Changing a Nanobody Against a Legionellales Coiled-Coil Protein, Step by Step

The target was a coiled-coil protein from Legionellales, possibly one domain of a longer chain, and the binder was a nanobody of 121 residues.

Target sequence: MPDRINVEKIITLHKNSITLWKASGIVHQYEKLYRLVEENHAFNYQLWHAEDRARRDDQGYEFVYQAKREIDRFNQLRNNRMEAMDAWLFNELQPADYHTCPVHSESPGMIIDRLSILSLKSYHMELQTKREDVVEEHRKNCTHKLATINQQLEQLAQCFKELLEEVKAQKRTFRIYHQFKMYNDPNLNPELYCRQ

Starting binder sequence: QVQLVESGGGLVQAGGSLRLSCAASGFTGGIILMRWYRQAPGKEREWVAAIIVSIDMTYYADSVKGRFTISRDNAKNTVYLQMNSLKPEDTAVYYCNVLYRGPSGPTEQYWGQGTQVTVSA

The two are predicted to dock like this:
């Protein structure tokens, strides 16, 4: 049987991948649904670092420009994987017709993306709690923030488990939303199409 | 007016091959999934194969893995099911299914009329 969706496996994948990728660069270990989860997470991981590079004004305009172009590209790829996860899960879960029960506002792919981002926040905030080049108040503030991030992750994971059970039970459904950005498409960007 | 038209069914001996086609017309972008299902007499309809259009990822039910191949022709909005090493238990009506999201509409499923595949012992 192909792997069915398992929220704890996703959370474990997110946490373990950050550690592995920090040590060895991005490598892929999963197939099928979990490969999509892994790829979405890899784009979020790369976005984290690209956002840091985009703030390096000291490196000149070309450096910042290239970072911003990478951010646009990674966001498009990230959104593509969210839609693909939704497609896979729509086939796996066979959701009810949207006329027969409430529609959940977030799709499973959107929720998995939020879990990925929370895992990155948790990793990087944990590093802050271990810094020895700052005053103790900073470490205590970061420890408090880390606890908040982890609570948010645990709550979202539990809500996701509940959503999946409701979808399987035909008590809630979800839609697959197009994940596009207005200003990445020249035909949707006023600065680009209004020059006609 | 969206339409799905299956073809390619027929009678074949065990061990043989068939290629099913499903022509999708009237879809103006927005196809998310293209799938094959089948329904044997007295049984419930079951999923066979899927392709996620945006990334061309294919996946299969365990009962057909290694024997069936789903593919598509993007230019013609046509999905295919190549069925090899056919067994009598593959006898069923095969249905094409498309999951579609139009420019402003909800996500909807569309089904073809089905094509009969009969595999003789």
């Amino acid at each position: 049987m192909p792997d069915r969706i398992n929220v704890e496996k996703i959370i474990t994948l997110h946490k373990n991948s950050i550690t592995l990728w920090k040590a060895s660069g991005i490598v892929h270990q999963y197939e099928k649904l979990y490969r999509l989860v892994e790829e979405n997470h890899a784009f979020n991981y790369q976005l984290w670092h690209a956002e840091d590079r985009a703030r390096r004004d000291d490196q000149g305009y070309e450096f910042v420009y290239q970072a911003k172009r990478e951010i646009d590209r990674f966001n498009q790829l990230r959104n593509n994987r969210m839609e693909a996860m939704d497609a896979w899960l729509f086939n796996e879960l066979q959701p009810a017709d949207y006329h027969t029960c409430p529609v959940h506002s977030e799709s499973p792919g959107m929720i998995i993306d939020r879990l990925s981002i929370l895992s990155l926040k948790s990793y990087h905030m944990e590093l802050q709690t271990k810094r020895e080049d700052v005053v103790e108040e900073h470490r205590k503030n970061c420890t408090h923030k880390l606890a908040t991030i982890n609570q948010q992750l645990e709550q979202l994971a539990q809500c996701f488990k509940e959503l999946l059970e409701e979808v399987k039970a035909q008590k809630r459904t979800f839609r697959i939303y197009h994940q596009f950005k207005m200003y990445n498409d020249p035909n949707l960007n006023p600065e680009l199409y209004c020059r006609q | 007016q969206v339409q799905l038209v299956e073809s390619g069914g027929g009678l074949v001996q065990a061990g043989g091959s068939l290629r099913l086609s499903c022509a999708a017309s009237g879809f103006t972008g927005g196809i998310i999934l293209m799938r094959w299902y089948r329904q044997a007499p007295g049984k419930e309809r079951e999923w066979v194969a899927a392709i996620i259009v945006s990334i061309d990822m294919t996946y299969y039910a365990d009962s057909v893995k290694g024997r069936f191949t789903i593919s598509r022709d993007n230019a013609k909005n046509t999905v295919y099911l190549q069925m090899n090493s056919l067994k009598p238990e593959d006898t069923a009506v095969y249905y094409c299914n498309v999951l579609y999201r139009g420019p402003s509409g909800p996500t909807e499923q569309y089904w073809g009329q089905g094509t009969q595949v009969t595999v003789s012992a």

Residues were numbered sequentially along each chain, so the nanobody numbers follow no antibody scheme. Every structure and every binding outcome here was computed; nothing was measured in a laboratory.

The site was mostly helical. Target residues Leu36, Asn80, Arg81, Glu83, Ala84, Ala87, Trp88, Phe90 and Asn91 lay on helices, while Met1, Pro2, Lys32, Tyr98, Arg175, Ile176, Tyr177 and His178 lay in loops. In the starting model, the binder's CDR1 and CDR2 set Ile32, Leu33, Ile52, Ile55 and Met57 against the helices, with Arg35 and Tyr59 hydrogen-bonded to the target's Asn91. CDR3 placed Leu99 on Phe90 and Arg101 beside His178. At each step, one or more swaps were made on the template, meaning the best-ranked design so far.

Step 1. Against the target, the Arg101Tyr + Pro106Gly + Thr107Asn variant, changed only in CDR3, was predicted to perform better than the template. Arg101 had hydrogen-bonded to the target's Ile176 backbone and to His178; Tyr101 instead packed on Tyr177 and His178. Asn107 took up a hydrogen bond to the Ile176 backbone and packed on that residue, while Gly106 gave up Pro106's packing on Tyr98. An aromatic side chain probably suited the Tyr177 and His178 surface, but the three swaps were not separated. All three went into the template.

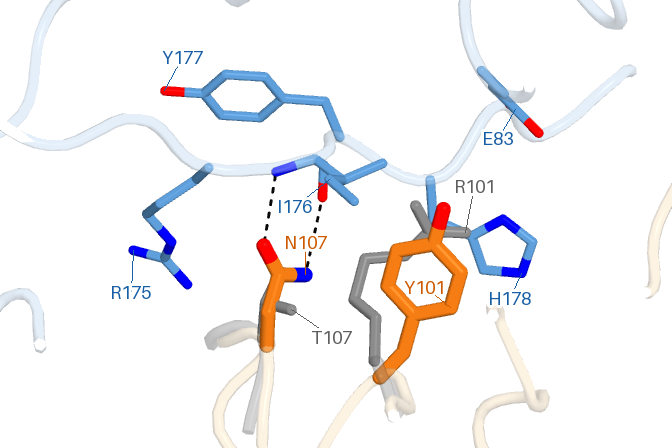
Close-up of Arg101Tyr and Thr107Asn, with old side chains gray, new ones orange, and the target's Glu83, Arg175, Ile176, Tyr177 and His178 blue. Dashes in these pictures mark polar contacts in a single prediction; the text counts only contacts that most of the models share.

Step 2. For variant Tyr59Trp + Leu99Ile, in CDR2 and CDR3, target affinity versus the template was predicted to be similar. Trp59 still packed on the target's Trp88 and Asn91 but lost Tyr59's hydrogen bond to Asn91. Ile99 stayed on Phe90, as Leu99 had. Perhaps the swaps mattered little because both kept the nonpolar character of the contacts. The template was unchanged.

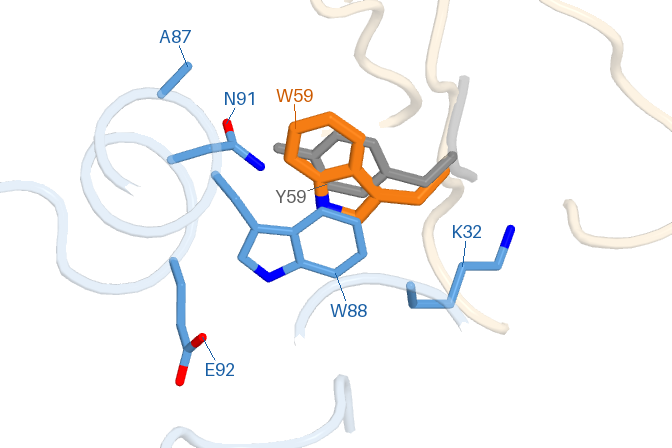
Close-up of Tyr59Trp with the target's Lys32, Ala87, Trp88, Asn91 and Glu92.

Step 3. The binder was changed by Met57Trp + Tyr101Lys, in CDR2 and CDR3, and what followed for binding was a predicted impairment. Met57 had packed on the target's Leu36 and Trp88; Trp57 kept Leu36, lost Trp88 and leaned on Lys32 and Arg35. Lys101 gained a salt bridge with Glu83 and still touched Tyr177 and His178. The new salt bridge evidently did not rescue the pair, and the contacts don't show which swap did the harm. The template stayed as it was.

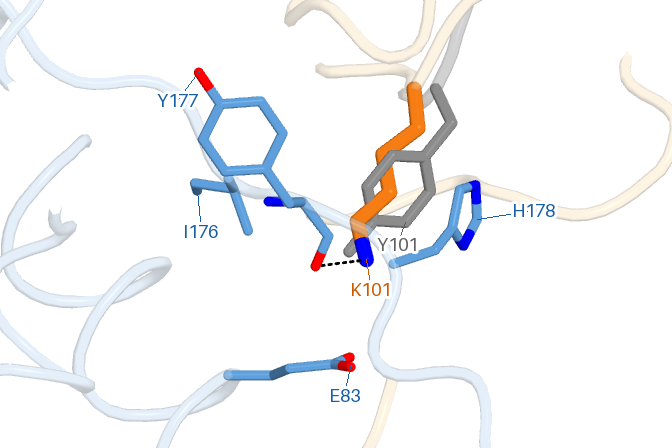
Close-up of Tyr101Lys with the target's Glu83, Ile176, Tyr177 and His178.

Step 4. Against the target, the Ala50Gly variant was predicted to perform on par with the template. Ala50, at the start of CDR2, had only grazed the target's Asn91, and Gly50 made no lasting contact at all. With so small a side chain at the edge of the contact, there was probably little to lose. The swap was not carried forward.

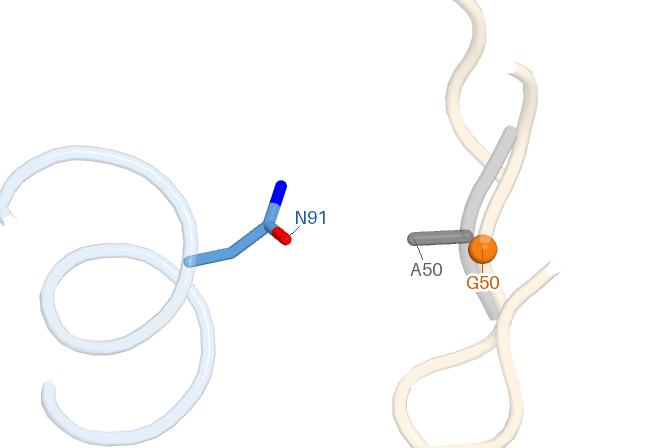
Close-up of Ala50Gly with the target's Asn91.

Step 5. For variant Ile55Val + Met57Tyr, both in CDR2, target affinity versus the template was modelled as similar. Ile55 had packed on the target's Ala84; Val55 reached Asn80 and Arg81 as well. Tyr57 held on to Leu36 and Trp88, and added packing on Lys32 and a hydrogen bond to its backbone. The extra contacts brought no predicted gain, which they don't themselves explain. The template was kept.

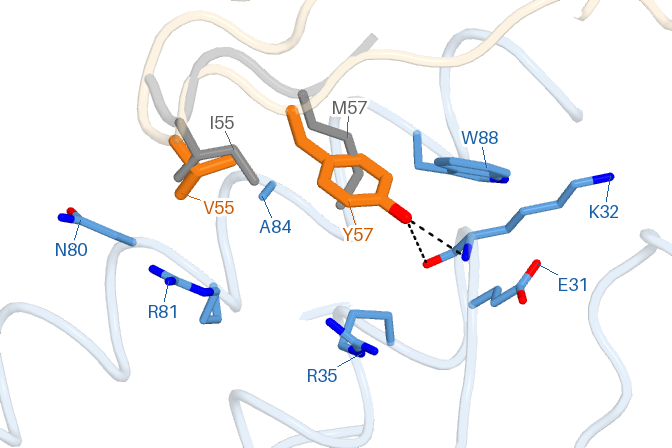
Close-up of Ile55Val and Met57Tyr with the target's Glu31, Lys32, Arg35, Asn80, Arg81, Ala84 and Trp88.

Step 6. The binder was changed by Ile55Val alone, and what followed for binding was a predicted enhancement. Val55 packed on the target's Arg81 and Ala84, where Ile55 had packed on Ala84 only. Nearby, the binder's Met57 now packed on Lys32, and Thr58 hydrogen-bonded to Lys32 through its own backbone. A slightly smaller nonpolar side chain may have fitted better beside Ala84. Set against step 5, this suggests that Tyr57 had cancelled the benefit. Val55 joined the template.

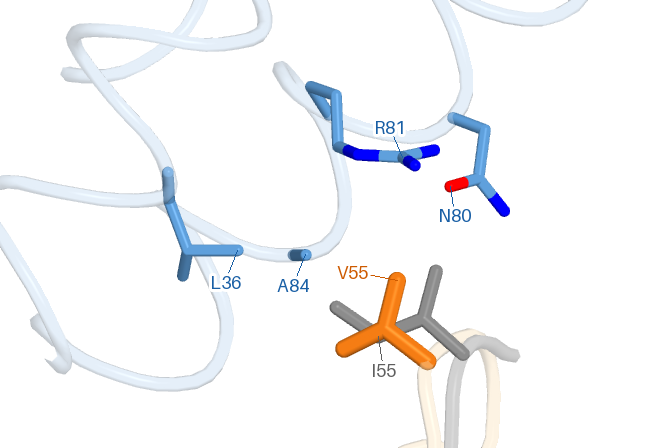
Close-up of Ile55Val with the target's Leu36, Asn80, Arg81 and Ala84.

Step 7. Against the target, the Leu33His variant was predicted to perform worse than the template. Leu33, in CDR1, had packed on the target's Ala87. His33 made a hydrogen bond to the Ala87 backbone and packed on Phe90 instead. The likely cost was swapping a greasy side chain for a more polar one at a nonpolar spot. Leu33 stayed.

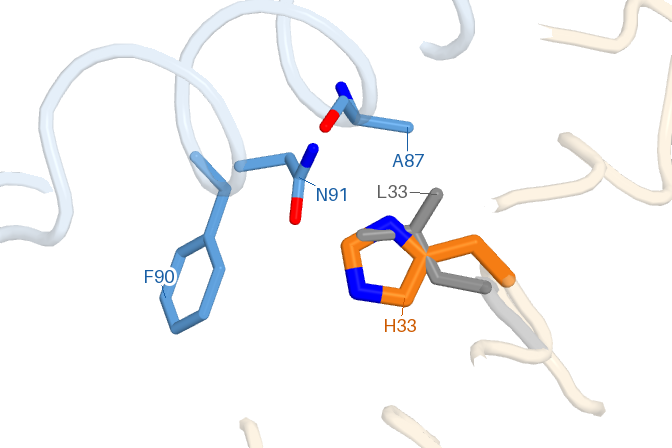
Close-up of Leu33His with the target's Ala87, Phe90 and Asn91.

Step 8. For variant Gly29Lys + Ile52Leu + Gly105Thr, spread over all three CDRs, target affinity versus the template was predicted to be lower. Ile52 had packed on the target's Ala84, Ala87 and Trp88; Leu52 lost Ala87. Lys29 found no stable partner, though Gly29 had only brushed His178. Thr105 kept its backbone hydrogen bond to Arg175 and added packing on Tyr98. The lost Ala87 contact may have contributed, but no swap was tested alone. The template was unchanged.

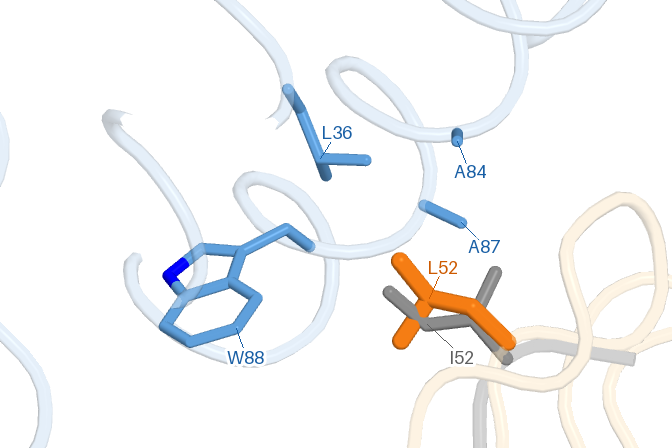
Close-up of Ile52Leu with the target's Leu36, Ala84, Ala87 and Trp88.

Step 9. The binder was changed by Tyr59Gly + Ser104Ala, in CDR2 and CDR3, and what followed for binding was, by prediction, no net effect. Tyr59 had packed on the target's Trp88 and Asn91 and hydrogen-bonded to both; Gly59 touched nothing steadily. Ser104 had skimmed Tyr98, and Ala104 lost even that. The contacts alone would have suggested a loss, so they don't explain this result. Neither swap was kept.

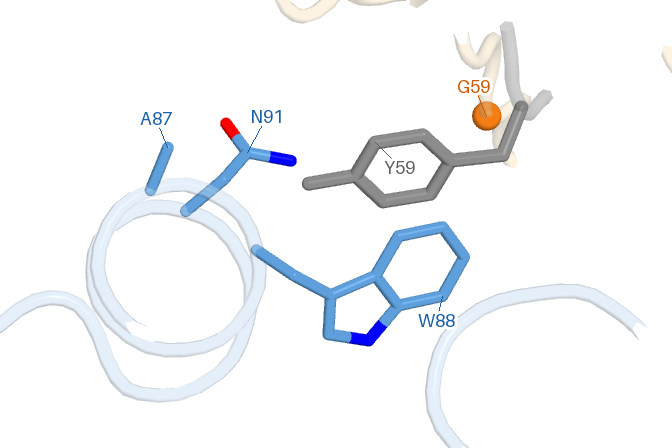
Close-up of Tyr59Gly with the target's Ala87, Trp88 and Asn91.

Step 10. Against the target, the Gly106Tyr variant was predicted to perform on par with the template. Gly106, in CDR3, had made only slight contact with the target's Tyr98 and Arg175, whereas Tyr106 packed on both. That added aromatic surface apparently bought nothing, for reasons the contacts don't reveal. Gly106 remained.

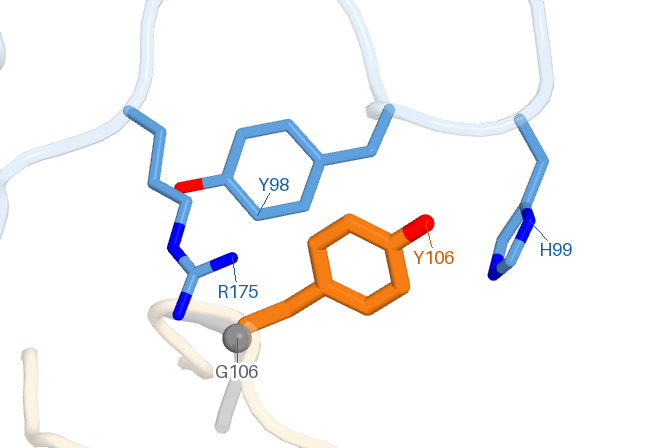
Close-up of Gly106Tyr with the target's Tyr98, His99 and Arg175.

Step 11. For variant Ile52Phe + Val55Leu, both in CDR2, target affinity versus the template was predicted to be far lower. Phe52 packed on the target's Glu83, Ala84 and Ala87 but lost Trp88, while Leu55 gave up Arg81 and Ala84 for Asn80. The whole binder shifted in the model, and Ile32 and Leu33 came away from Ala87. The two larger side chains may have been too bulky for this surface, though their effects can't be divided. The template stayed put.

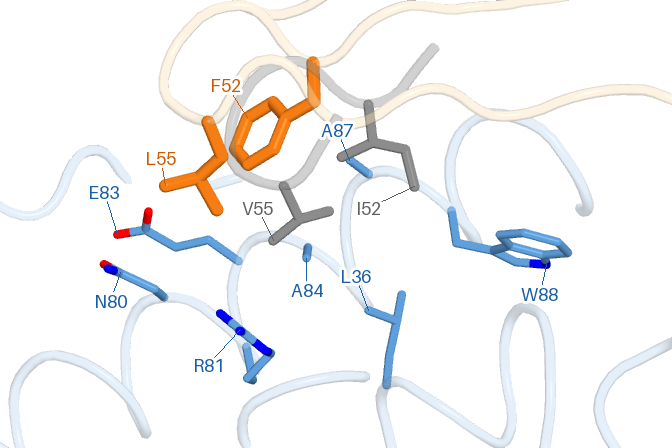
Close-up of Ile52Phe and Val55Leu with the target's Leu36, Asn80, Arg81, Glu83, Ala84, Ala87 and Trp88.

Step 12. The binder was changed by Arg35Lys, in CDR1, and what followed for binding was no net effect, as predicted. Arg35 had hydrogen-bonded to the target's Asn91; Lys35 did the same and also packed on it. Both side chains are long and positively charged, which probably accounts for the tie. Arg35 was retained.

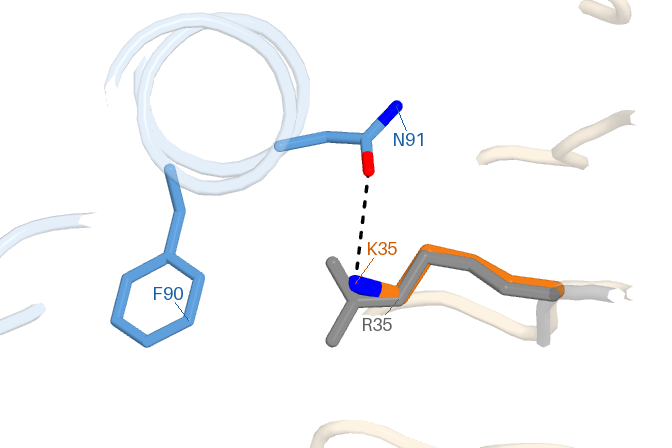
Close-up of Arg35Lys with the target's Phe90 and Asn91.

Step 13. Against the target, the Gly30Pro variant was predicted to perform on par with the template. Gly30, in CDR1, had no lasting contact, and Pro30 merely grazed the target's His178. Elsewhere, the binder's Tyr101 lost a hydrogen bond to Glu83. Position 30 probably sat too far out to matter much. The swap was dropped.

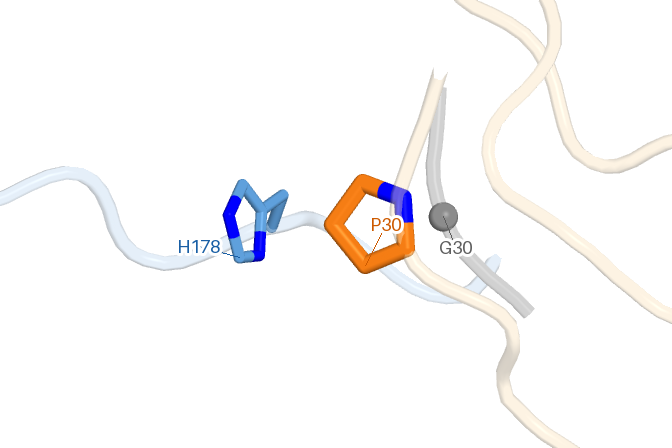
Close-up of Gly30Pro with the target's His178.

Step 14. For variant Tyr59His, target affinity versus the template was predicted to be similar. Of Tyr59's contacts in CDR2, His59 kept the packing on the target's Trp88 but lost the packing on Asn91 and both hydrogen bonds. As in steps 2 and 9, losing contacts here carried no visible predicted cost. Tyr59 stayed in the template.

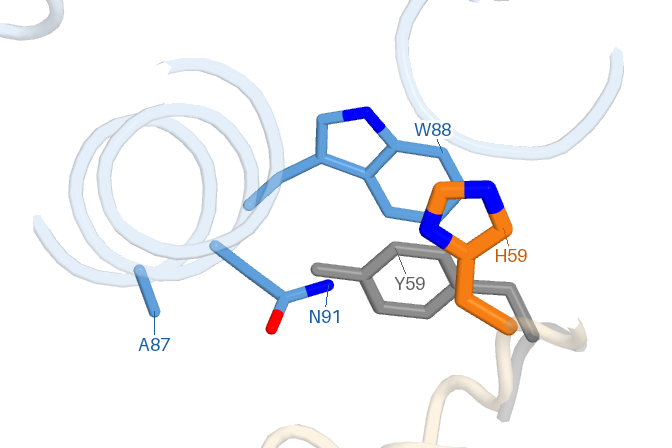
Close-up of Tyr59His with the target's Ala87, Trp88 and Asn91.

Step 15. The binder was changed by Ser54Val + Ser104Asp, in CDR2 and CDR3, and what followed for binding was a predicted enhancement. Ser54 had only brushed the target's Asn80 and Ala84; Val54 packed on both and on Glu83. Asp104, like Ser104, made only passing contact with Tyr98. The added nonpolar packing on Ala84 is a plausible reason, but the swaps were not tested apart. Both entered the template.

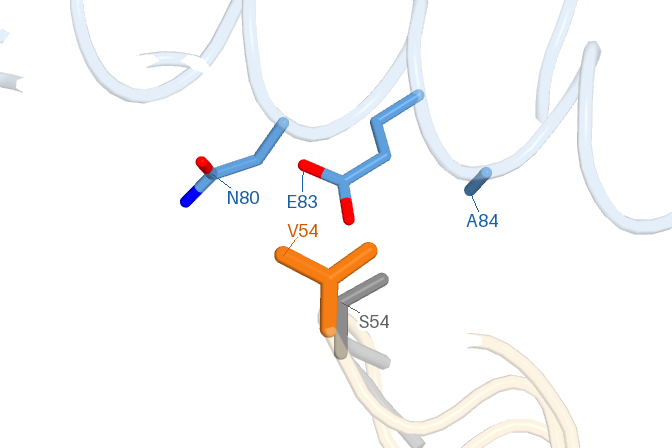
Close-up of Ser54Val with the target's Asn80, Glu83 and Ala84.

That last template was the overall best, predicted to bind far better than the starting design. It carried Ser54Val, Ile55Val, Arg101Tyr, Ser104Asp, Pro106Gly and Thr107Asn.

Final binder sequence: QVQLVESGGGLVQAGGSLRLSCAASGFTGGIILMRWYRQAPGKEREWVAAIIVVVDMTYYADSVKGRFTISRDNAKNTVYLQMNSLKPEDTAVYYCNVLYYGPDGGNEQYWGQGTQVTVSA

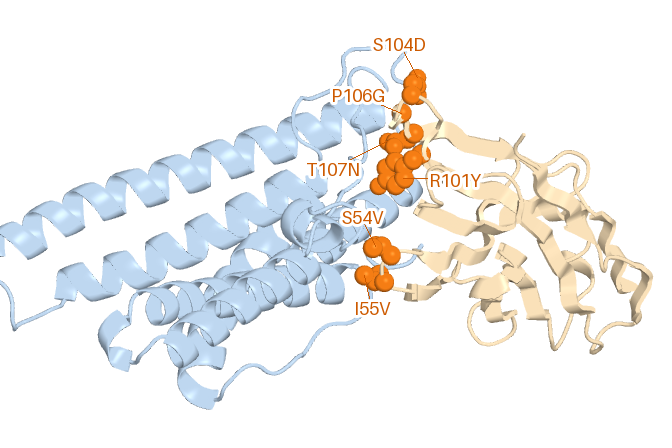
The whole final complex, target pale blue and binder pale orange, with side chains that differ from the start as orange spheres.

What did this target want from a binder? The predictions favored a compact, nonpolar CDR2 against the helix around the target's Ala84, Ala87 and Trp88. Valine at 55 had the clearest support, since it was tested alone; valine at 54 looked promising but arrived with Ser104Asp. Isoleucine at 52 and methionine at 57 were the safer choices: larger or reshaped side chains there never came out ahead, though always in company. In CDR1, the predictions favored leucine over histidine at 33, and a long, positive side chain at 35 to reach Asn91. In CDR3, tyrosine at 101 and asparagine at 107 suited the loop around Ile176, Tyr177 and His178, with credit shared among three swaps. Positions 30, 50, 59 and 106 tolerated change. The predictions advised against bulk at 52 and 55 together, against polarity at 33, and against counting on an added contact or salt bridge to improve binding by itself.